Mutating a minibinder against an EfeO-type cupredoxin-like domain

Target, an EfeO-type cupredoxin-like domain-containing protein from Burkholderiales: MAAVLALGLYVSQAVAQESPVVSIKEFMFVPMSTTIKAGSTVTWKNLDDEAHSIIAEGGLFRSDALDQNGTFSFRFDKPGVYKVVCGLHPNMKETITVE

Starting binder: DKYEKIEKKIKEKLEEVSEVLKEYFSEEQVEEIKEELYEEFKKHADLILNKENEEELKELMKGIIKILKKYSGDNLSEKELKKLAAFAINEVLN

Backbone model:
């Protein structure tokens, strides 16, 4: 009985881990800088009615165009500083810092 | 001091923004807009140091839209104003 309760508590604590979300709204990445630990997944969500895309400079990833409420996720395994841009609006940029 | 460097960066980036502003405003208006945008970016200078502050970014966007609308009147739509304000923010903060 006690072991079953302990396992249930461990599972609950493990599931409480959050993944950061970057919103795309008003032609901006919000926030424009995000710091995460290696192994974390970032999710982008397009809140604009205009299409946007998510491209890592250097070619690490490239999403399709995201319509309104569309999402794209990527897991960052390696520490580093990653510049991310919108392929449809090239001056829209953000930085993901992976520690 | 670090705020002097930030203010210099804002001025330099606003020259780049001004080239786009000339597509929408007279050259006299562009010079006035640059001065107002400079003061608005200065109010939010900490954003240049820490771009993770979402609420301050929203306040900056509202302030820039207000400045641009003062000069455009009804000649630019709300969507056009948002695009132009976002362009300025992206240029100065990046």

All structures and binding changes described here are computational predictions rather than experimental observations.

Step 1. The binder mutations p.Met61Tyr/p.Ala86Tyr replace a helix 3 methionine that lies against target Glu26 and Met28, and a helix 4 alanine that meets target Phe27. Predicted binding is greatly reduced. No reliable complex emerges, perhaps because one or both rings are too bulky for these sites.

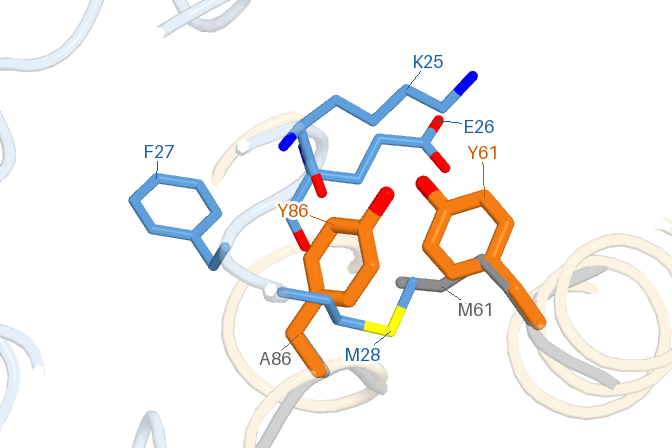
Mutations p.Met61Tyr/p.Ala86Tyr overlaid on the starting pose near target Glu26, Phe27 and Met28, with old side chains gray, new ones orange and target residues blue. Dashes in these pictures mark polar contacts in a single prediction; a bond that most other predictions lack is treated as absent in the text.

Step 2. In helix 4, p.Lys82Glu reverses the charge of a residue that forms a salt bridge with target Glu26. The modelled interaction gets much weaker, and the binder's placement becomes uncertain. Repulsion between neighbouring carboxylates is the likely cause.

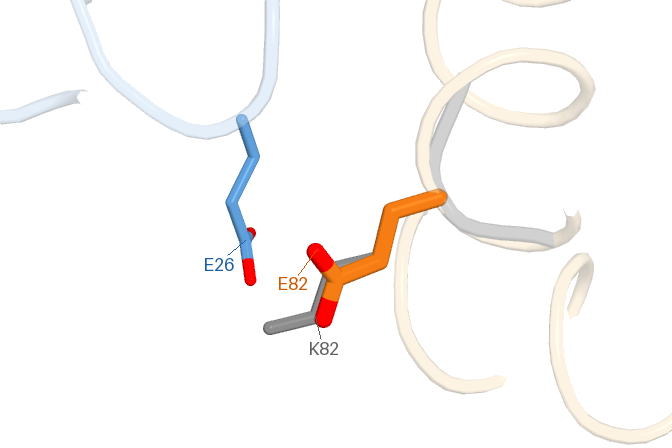
Mutation p.Lys82Glu overlaid on the starting pose beside target Glu26.

Step 3. Binder Leu57, in helix 3, rests on target Met28, Val30 and Met32. With p.Leu57Lys, predicted binding is sharply reduced. The model finds no convincing arrangement, plausibly because burying a charge against this nonpolar strand and loop is costly.

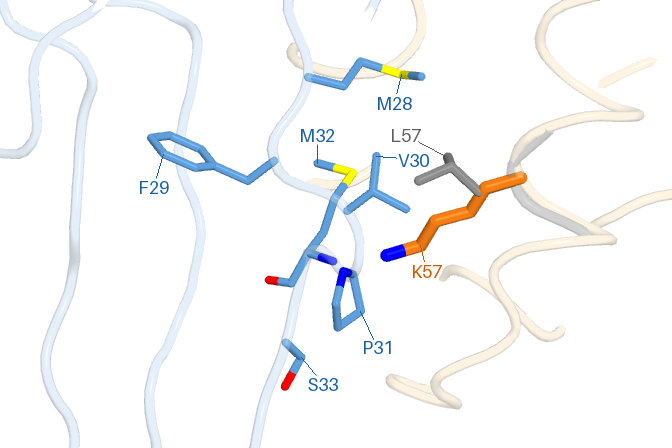
Mutation p.Leu57Lys overlaid on the starting pose near target Met28, Val30 and Met32.

Step 4. The combination p.Met61Val/p.Lys83Thr/p.Ala86Lys alters the contact with target Glu26 and Met28, along with the helix 4 residues Lys83 and Ala86, which touch target Phe27. The modelled interaction is far weaker, with no dependable structure. A long lysine may crowd Phe27, but the mutations cannot be judged separately.

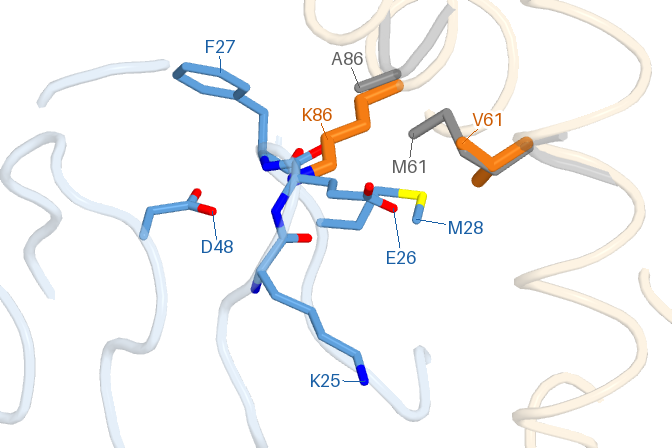
Mutations p.Met61Val/p.Ala86Lys overlaid on the starting pose near target Glu26, Phe27 and Met28.

Step 5. Next, p.Leu57Phe/p.Glu91Gln/p.Asn94Asp changes the leucine on the nonpolar patch, a helix 4 glutamate hydrogen-bonded to target Asn91, and the terminal asparagine bonded to the backbone of target Lys93. Predicted binding is greatly reduced. Without a trustworthy complex, the responsible mutation is unclear.

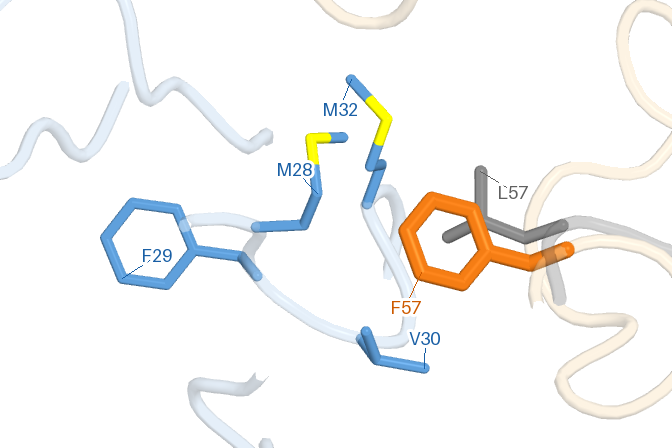
Mutation p.Leu57Phe with target Met28, Val30 and Met32.

Step 6. All of p.Lys82Arg/p.Asn90Gly/p.Leu93Val falls in helix 4, where Lys82 pairs with target Glu26, Asn90 hydrogen-bonds to the backbone of target Phe27, and Leu93 touches target Met32. The modelled interaction gets much weaker, and docking is uncertain. Arginine keeps the charge, so suspicion falls more on the shortened side chains, particularly glycine, which cannot make the asparagine's side-chain bond.

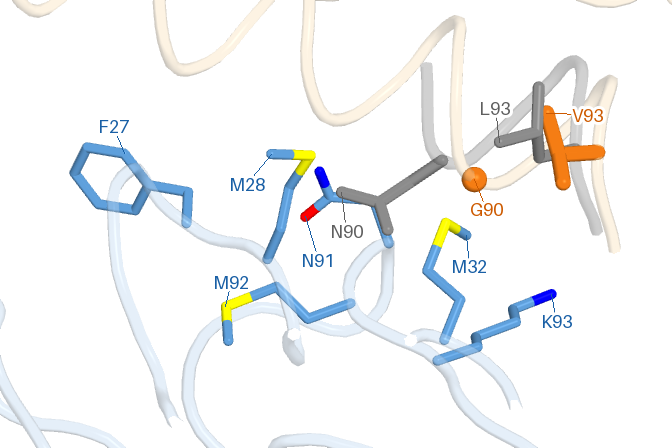
Mutations p.Asn90Gly/p.Leu93Val with target Phe27, Met32 and Asn91.

Step 7. The pair p.Lys51Ser/p.Asn94Phe replaces a loop lysine that touches target Met32 and Ser33, bonding backbone to backbone with Met32, and the asparagine that holds target Lys93. Predicted binding is reduced. Ser51 makes no lasting contact, and Phe94 only grazes Met32 and Lys93. Binder Glu54 gains a salt bridge to target Lys25, but binder Glu52 loses its bonds to target Thr35, suggesting that the loop has slipped. The starting design remains the current lead.

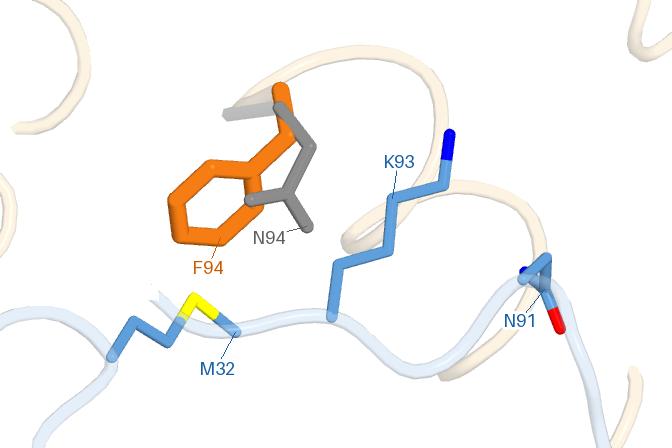
Mutation p.Asn94Phe with target Met32, Asn91 and Lys93.

Step 8. In helix 3, p.Glu54Ser shortens a side chain lying against target Val30 and Pro31. The modelled interaction gets stronger, and this becomes the current lead. Ser54 hardly reaches either residue, while binder Asn90 loses contact with target Met92 and binder Glu91 loses its bond to target Asn91. These losses do not explain the gain; removing a charge from a nonpolar surface might.

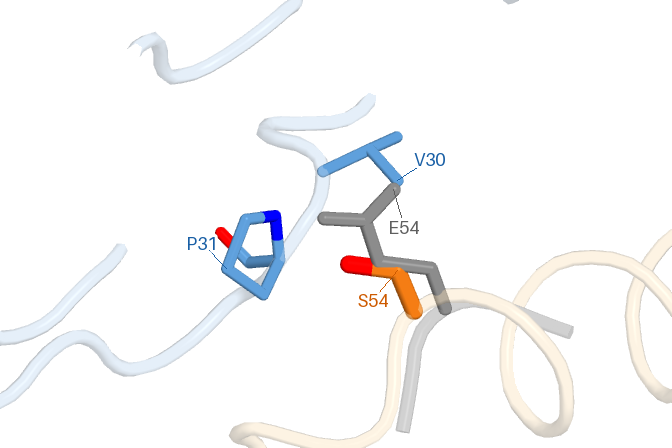
Mutation p.Glu54Ser with target Val30 and Pro31.

Step 9. Binder Phe87, in helix 4, leans on target Asn91. With p.Phe87Asp, predicted binding is improved, and the mutation is carried forward. Asp87 hydrogen-bonds to Asn91, whose amide probably suits a carboxylate better than a ring. The gain comes despite lost contacts between the binder's loop and target Ser33 and Thr34.

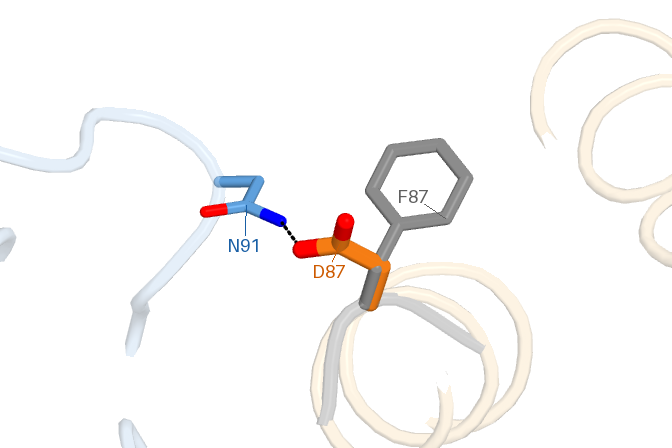
Mutation p.Phe87Asp with target Asn91.

Step 10. The pair p.Ser54Thr/p.Ala86Gly enlarges the serine skimming target Val30 and Pro31 and trims the alanine touching target Phe27. Predicted binding is essentially unchanged, so the current lead stands. Thr54 settles against Val30 and binder Glu52 regains target Thr34, whereas Gly86 only brushes the target and the salt bridge from binder Lys82 to target Glu26 disappears. These effects may cancel.

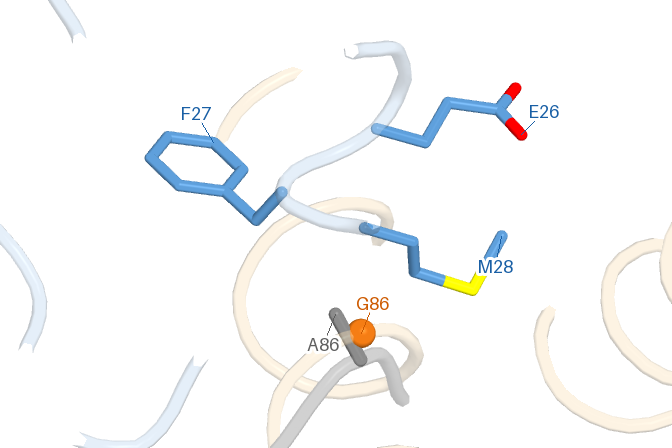
Mutation p.Ala86Gly with target Glu26, Phe27 and Met28.

Step 11. In p.Lys58Leu/p.Met61Ser/p.Ile89Val, the outgoing residues are a helix 3 lysine just reaching target Val30, the methionine on target Glu26 and Met28, and a helix 4 isoleucine also on Met28. The modelled interaction gets stronger, and all three enter the current lead. Leu58 now rests on Val30, while Ser61 and Val89 keep contact with Met28. Better nonpolar coverage and less crowding may both help, although no mutation is isolated.

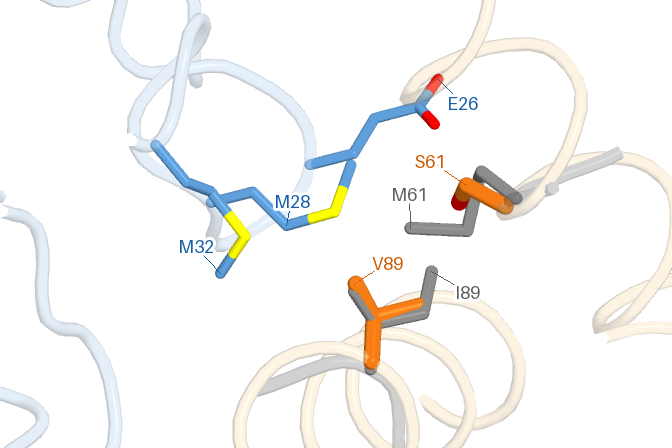
Mutations p.Met61Ser/p.Ile89Val with target Glu26, Met28 and Met32.

Step 12. The mutations p.Ser54Ala/p.Lys82Glu affect the light contact with target Val30 and Pro31 and the salt bridge to target Glu26. Predicted binding is greatly reduced, leaving no credible complex. Charge reversal alone did the same in step 2, so this says little about alanine.

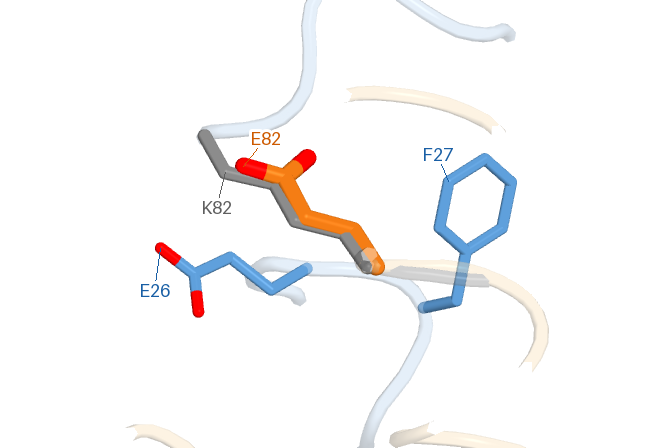
Mutation p.Lys82Glu overlaid on the lead's pose near target Glu26 and Phe27.

Step 13. With p.Leu57Tyr, a phenol replaces the leucine on target Met28, Val30 and Met32. The modelled interaction gets much weaker. Tyr57 keeps those contacts and adds a hydrogen bond to the backbone of target Phe29, but binder Lys51 loses its backbone bonds to target Met32 and Ser33. The larger ring appears to win a local bond at the expense of the loop's attachment.

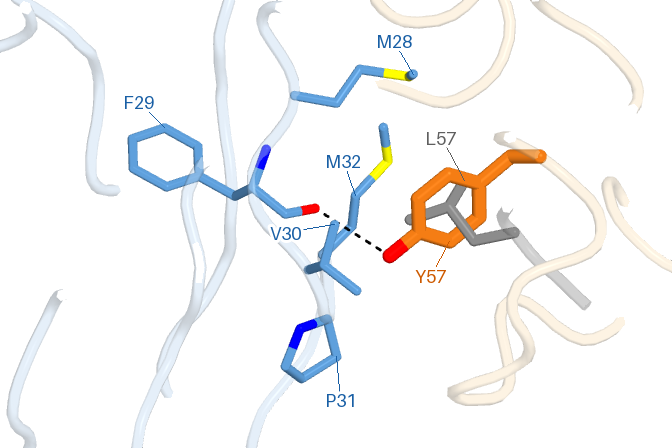
Mutation p.Leu57Tyr with target Met28, Phe29, Val30 and Met32.

Step 14. The pair p.Leu57Trp/p.Ile65Asn changes the same leucine and a helix 3 isoleucine in faint contact with target Glu26. Predicted binding is again sharply reduced. Trp57 retains only Met32, Asn65 has no stable partner, and binder Lys51 lets go of Met32. Binder Ser54 and Leu58 pick up target Val30 and Lys25, respectively, suggesting that the indole displaces the helix, though Asn65 may contribute.

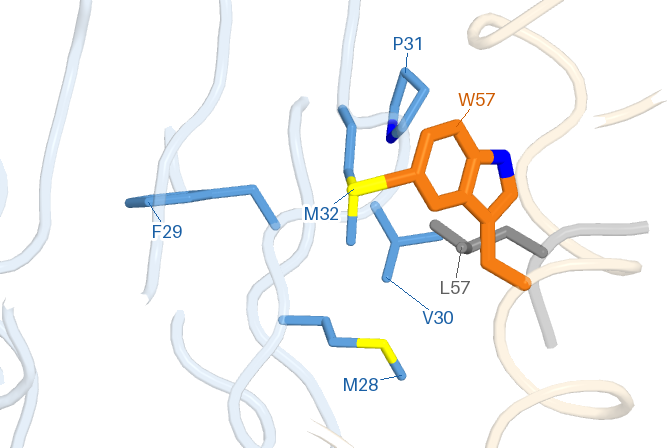
Mutation p.Leu57Trp with target Met28, Val30 and Met32.

Step 15. In p.Lys51Glu/p.Glu52Asp/p.Leu57Phe, the leucine changes together with loop residues Lys51, backbone-bonded to target Met32 and Ser33, and Glu52, which touches Ser33 and hydrogen-bonds to target Thr35. The modelled interaction is far weaker. Phe57 preserves the leucine's contacts, but both loop residues disengage, binder Asn90 loses its bond to target Phe27, and binder Lys79 no longer lies against target Glu50. Either the altered loop or the ring could be responsible.

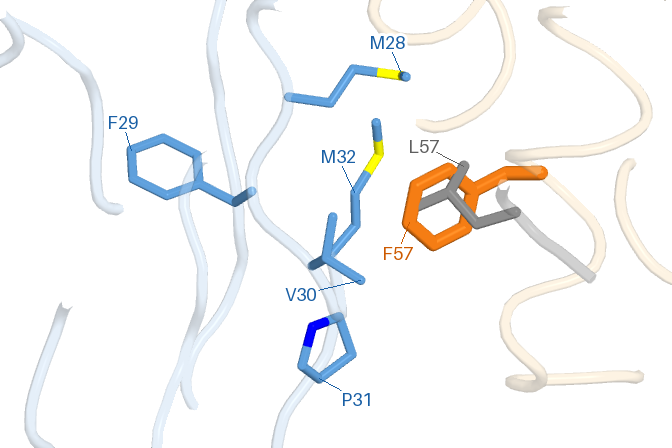
Mutation p.Leu57Phe with target Met28, Val30 and Met32.

Step 16. On helix 4, p.Ala86Gly/p.Asp87Arg replaces the alanine against target Phe27 and the aspartate bonded to target Asn91. Predicted binding is greatly reduced, and no placement is reliable. Glycine was tolerated in step 10, which points toward the long, positive arginine as a poor substitute for aspartate.

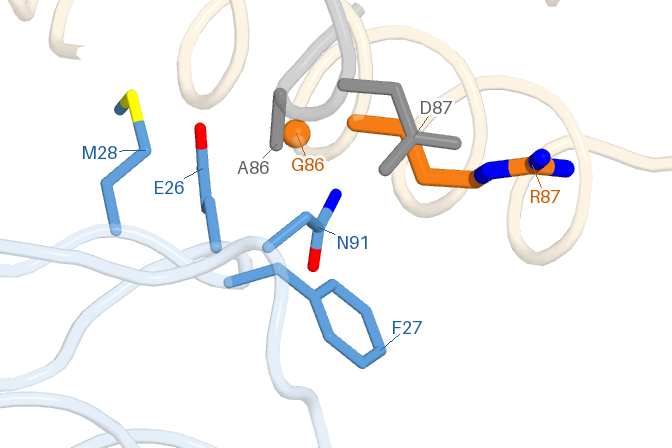
Mutations p.Ala86Gly/p.Asp87Arg overlaid on the lead's pose near target Phe27 and Asn91.

Step 17. The pair p.Lys82Ser/p.Asn90Gly removes the lysine paired with target Glu26 and the asparagine that bonds to the backbone of target Phe27 and touches target Asn91. The modelled interaction gets much weaker, without a well-defined complex. Gly90 also featured in step 6, suggesting that the asparagine matters, but both steps change position 82 too.

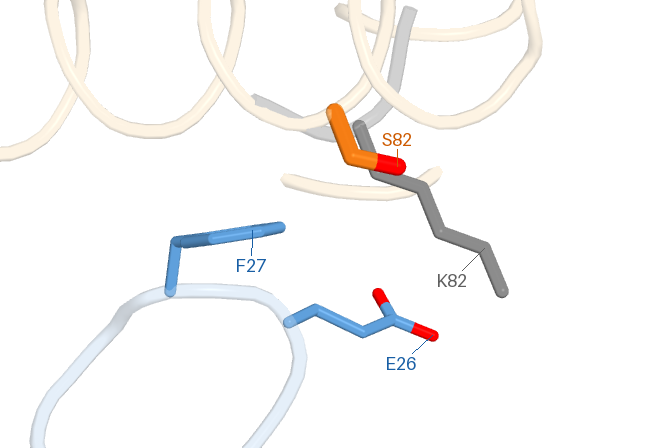
Mutation p.Lys82Ser overlaid on the lead's pose near target Glu26 and Phe27.

Step 18. The mutations p.Lys51Leu/p.Ala86Gly replace the loop lysine bound to target Met32 and Ser33 and the alanine on target Phe27. Predicted binding is improved, making this the current lead. Leu51 keeps the backbone bonds and lies against Met32, a plausible partner for a nonpolar side chain, while Gly86 makes only slight contact. Binder Ser61 now hydrogen-bonds to target Glu26, Lys82 reaches Phe27, and Asn90 regains target Met92. Binder Lys79 no longer lies against target Glu50, and Lys82 loses its salt bridge, so that bridge appears dispensable. Step 10 hints that leucine supplies the gain, but neither mutation is tested alone.

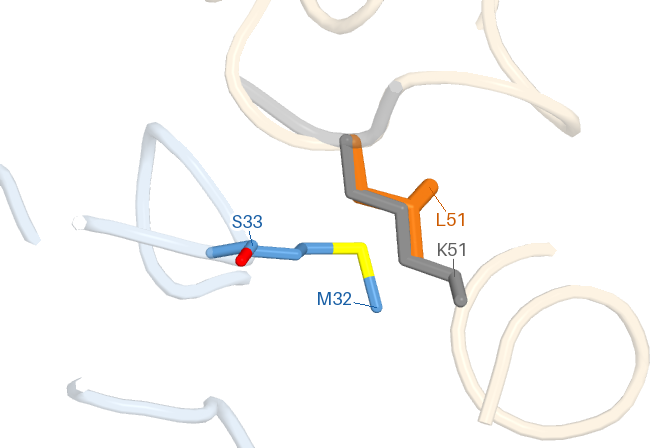
Mutation p.Lys51Leu with target Met32 and Ser33.

Step 19. In the binder's loop, p.Glu52Leu replaces the glutamate that touches target Ser33 and hydrogen-bonds to target Thr35. Predicted binding is greatly reduced, and the model cannot place the binder with assurance. Leucine has no polar group to offer these hydroxyl-bearing residues, which probably costs the loop an anchor.

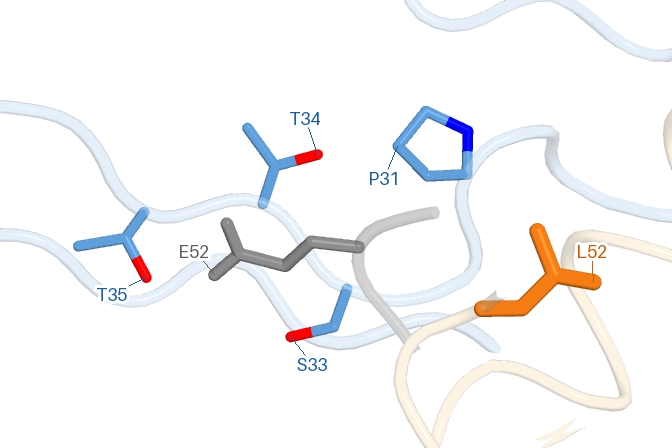
Mutation p.Glu52Leu overlaid on the lead's pose near target Ser33, Thr34 and Thr35.

The best design is the lead from step 18, carrying p.Lys51Leu/p.Glu54Ser/p.Lys58Leu/p.Met61Ser/p.Ala86Gly/p.Phe87Asp/p.Ile89Val. Its interface is modelled with confidence, and its predicted binding is greatly improved over the start.

Final binder: DKYEKIEKKIKEKLEEVSEVLKEYFSEEQVEEIKEELYEEFKKHADLILNLENSEELLELSKGIIKILKKYSGDNLSEKELKKLAGDAVNEVLN

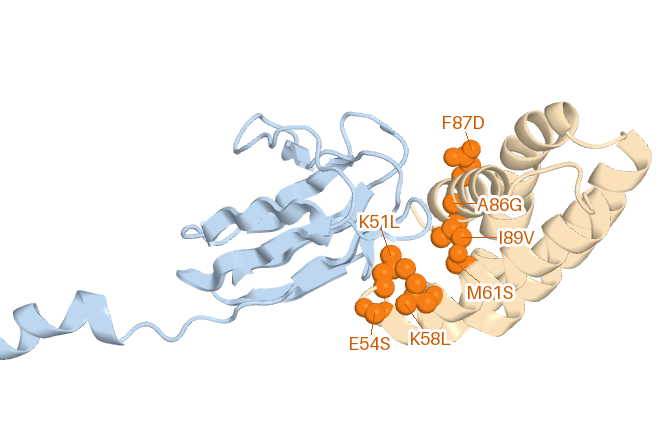
The whole final complex, with the target pale blue, the binder pale orange and side chains that differ from the start shown as orange spheres.

The predictions favor compact aliphatic side chains over target Met28, Val30 and Met32. Binder Leu57 is central, supported by Leu51, Leu58, Val89 and Leu93; lysine and every variant with an aromatic residue at 57 fare poorly. Small residues suit binder positions 54, 61 and 86, with the evidence for 61 and 86 coming only from combined mutations.

Around this patch, the predictions favor matched polar partners. The binder's loop pairs its backbone at 51 with target Met32 and Ser33 and offers Glu52 to target Thr35. Binder Asp87 bonds to target Asn91, and Asn90 and Asn94 to the backbones of target Phe27 and Lys93. Lysines at binder positions 79, 82 and 83 flank Phe27, with Lys79, never mutated, bridging to target Asp49 and Glu50. The changes to avoid are a negative charge at 82 beside target Glu26, a nonpolar residue at 52, any bulk that dislodges the loop and, less certainly, arginine at 87 or glycine at 90.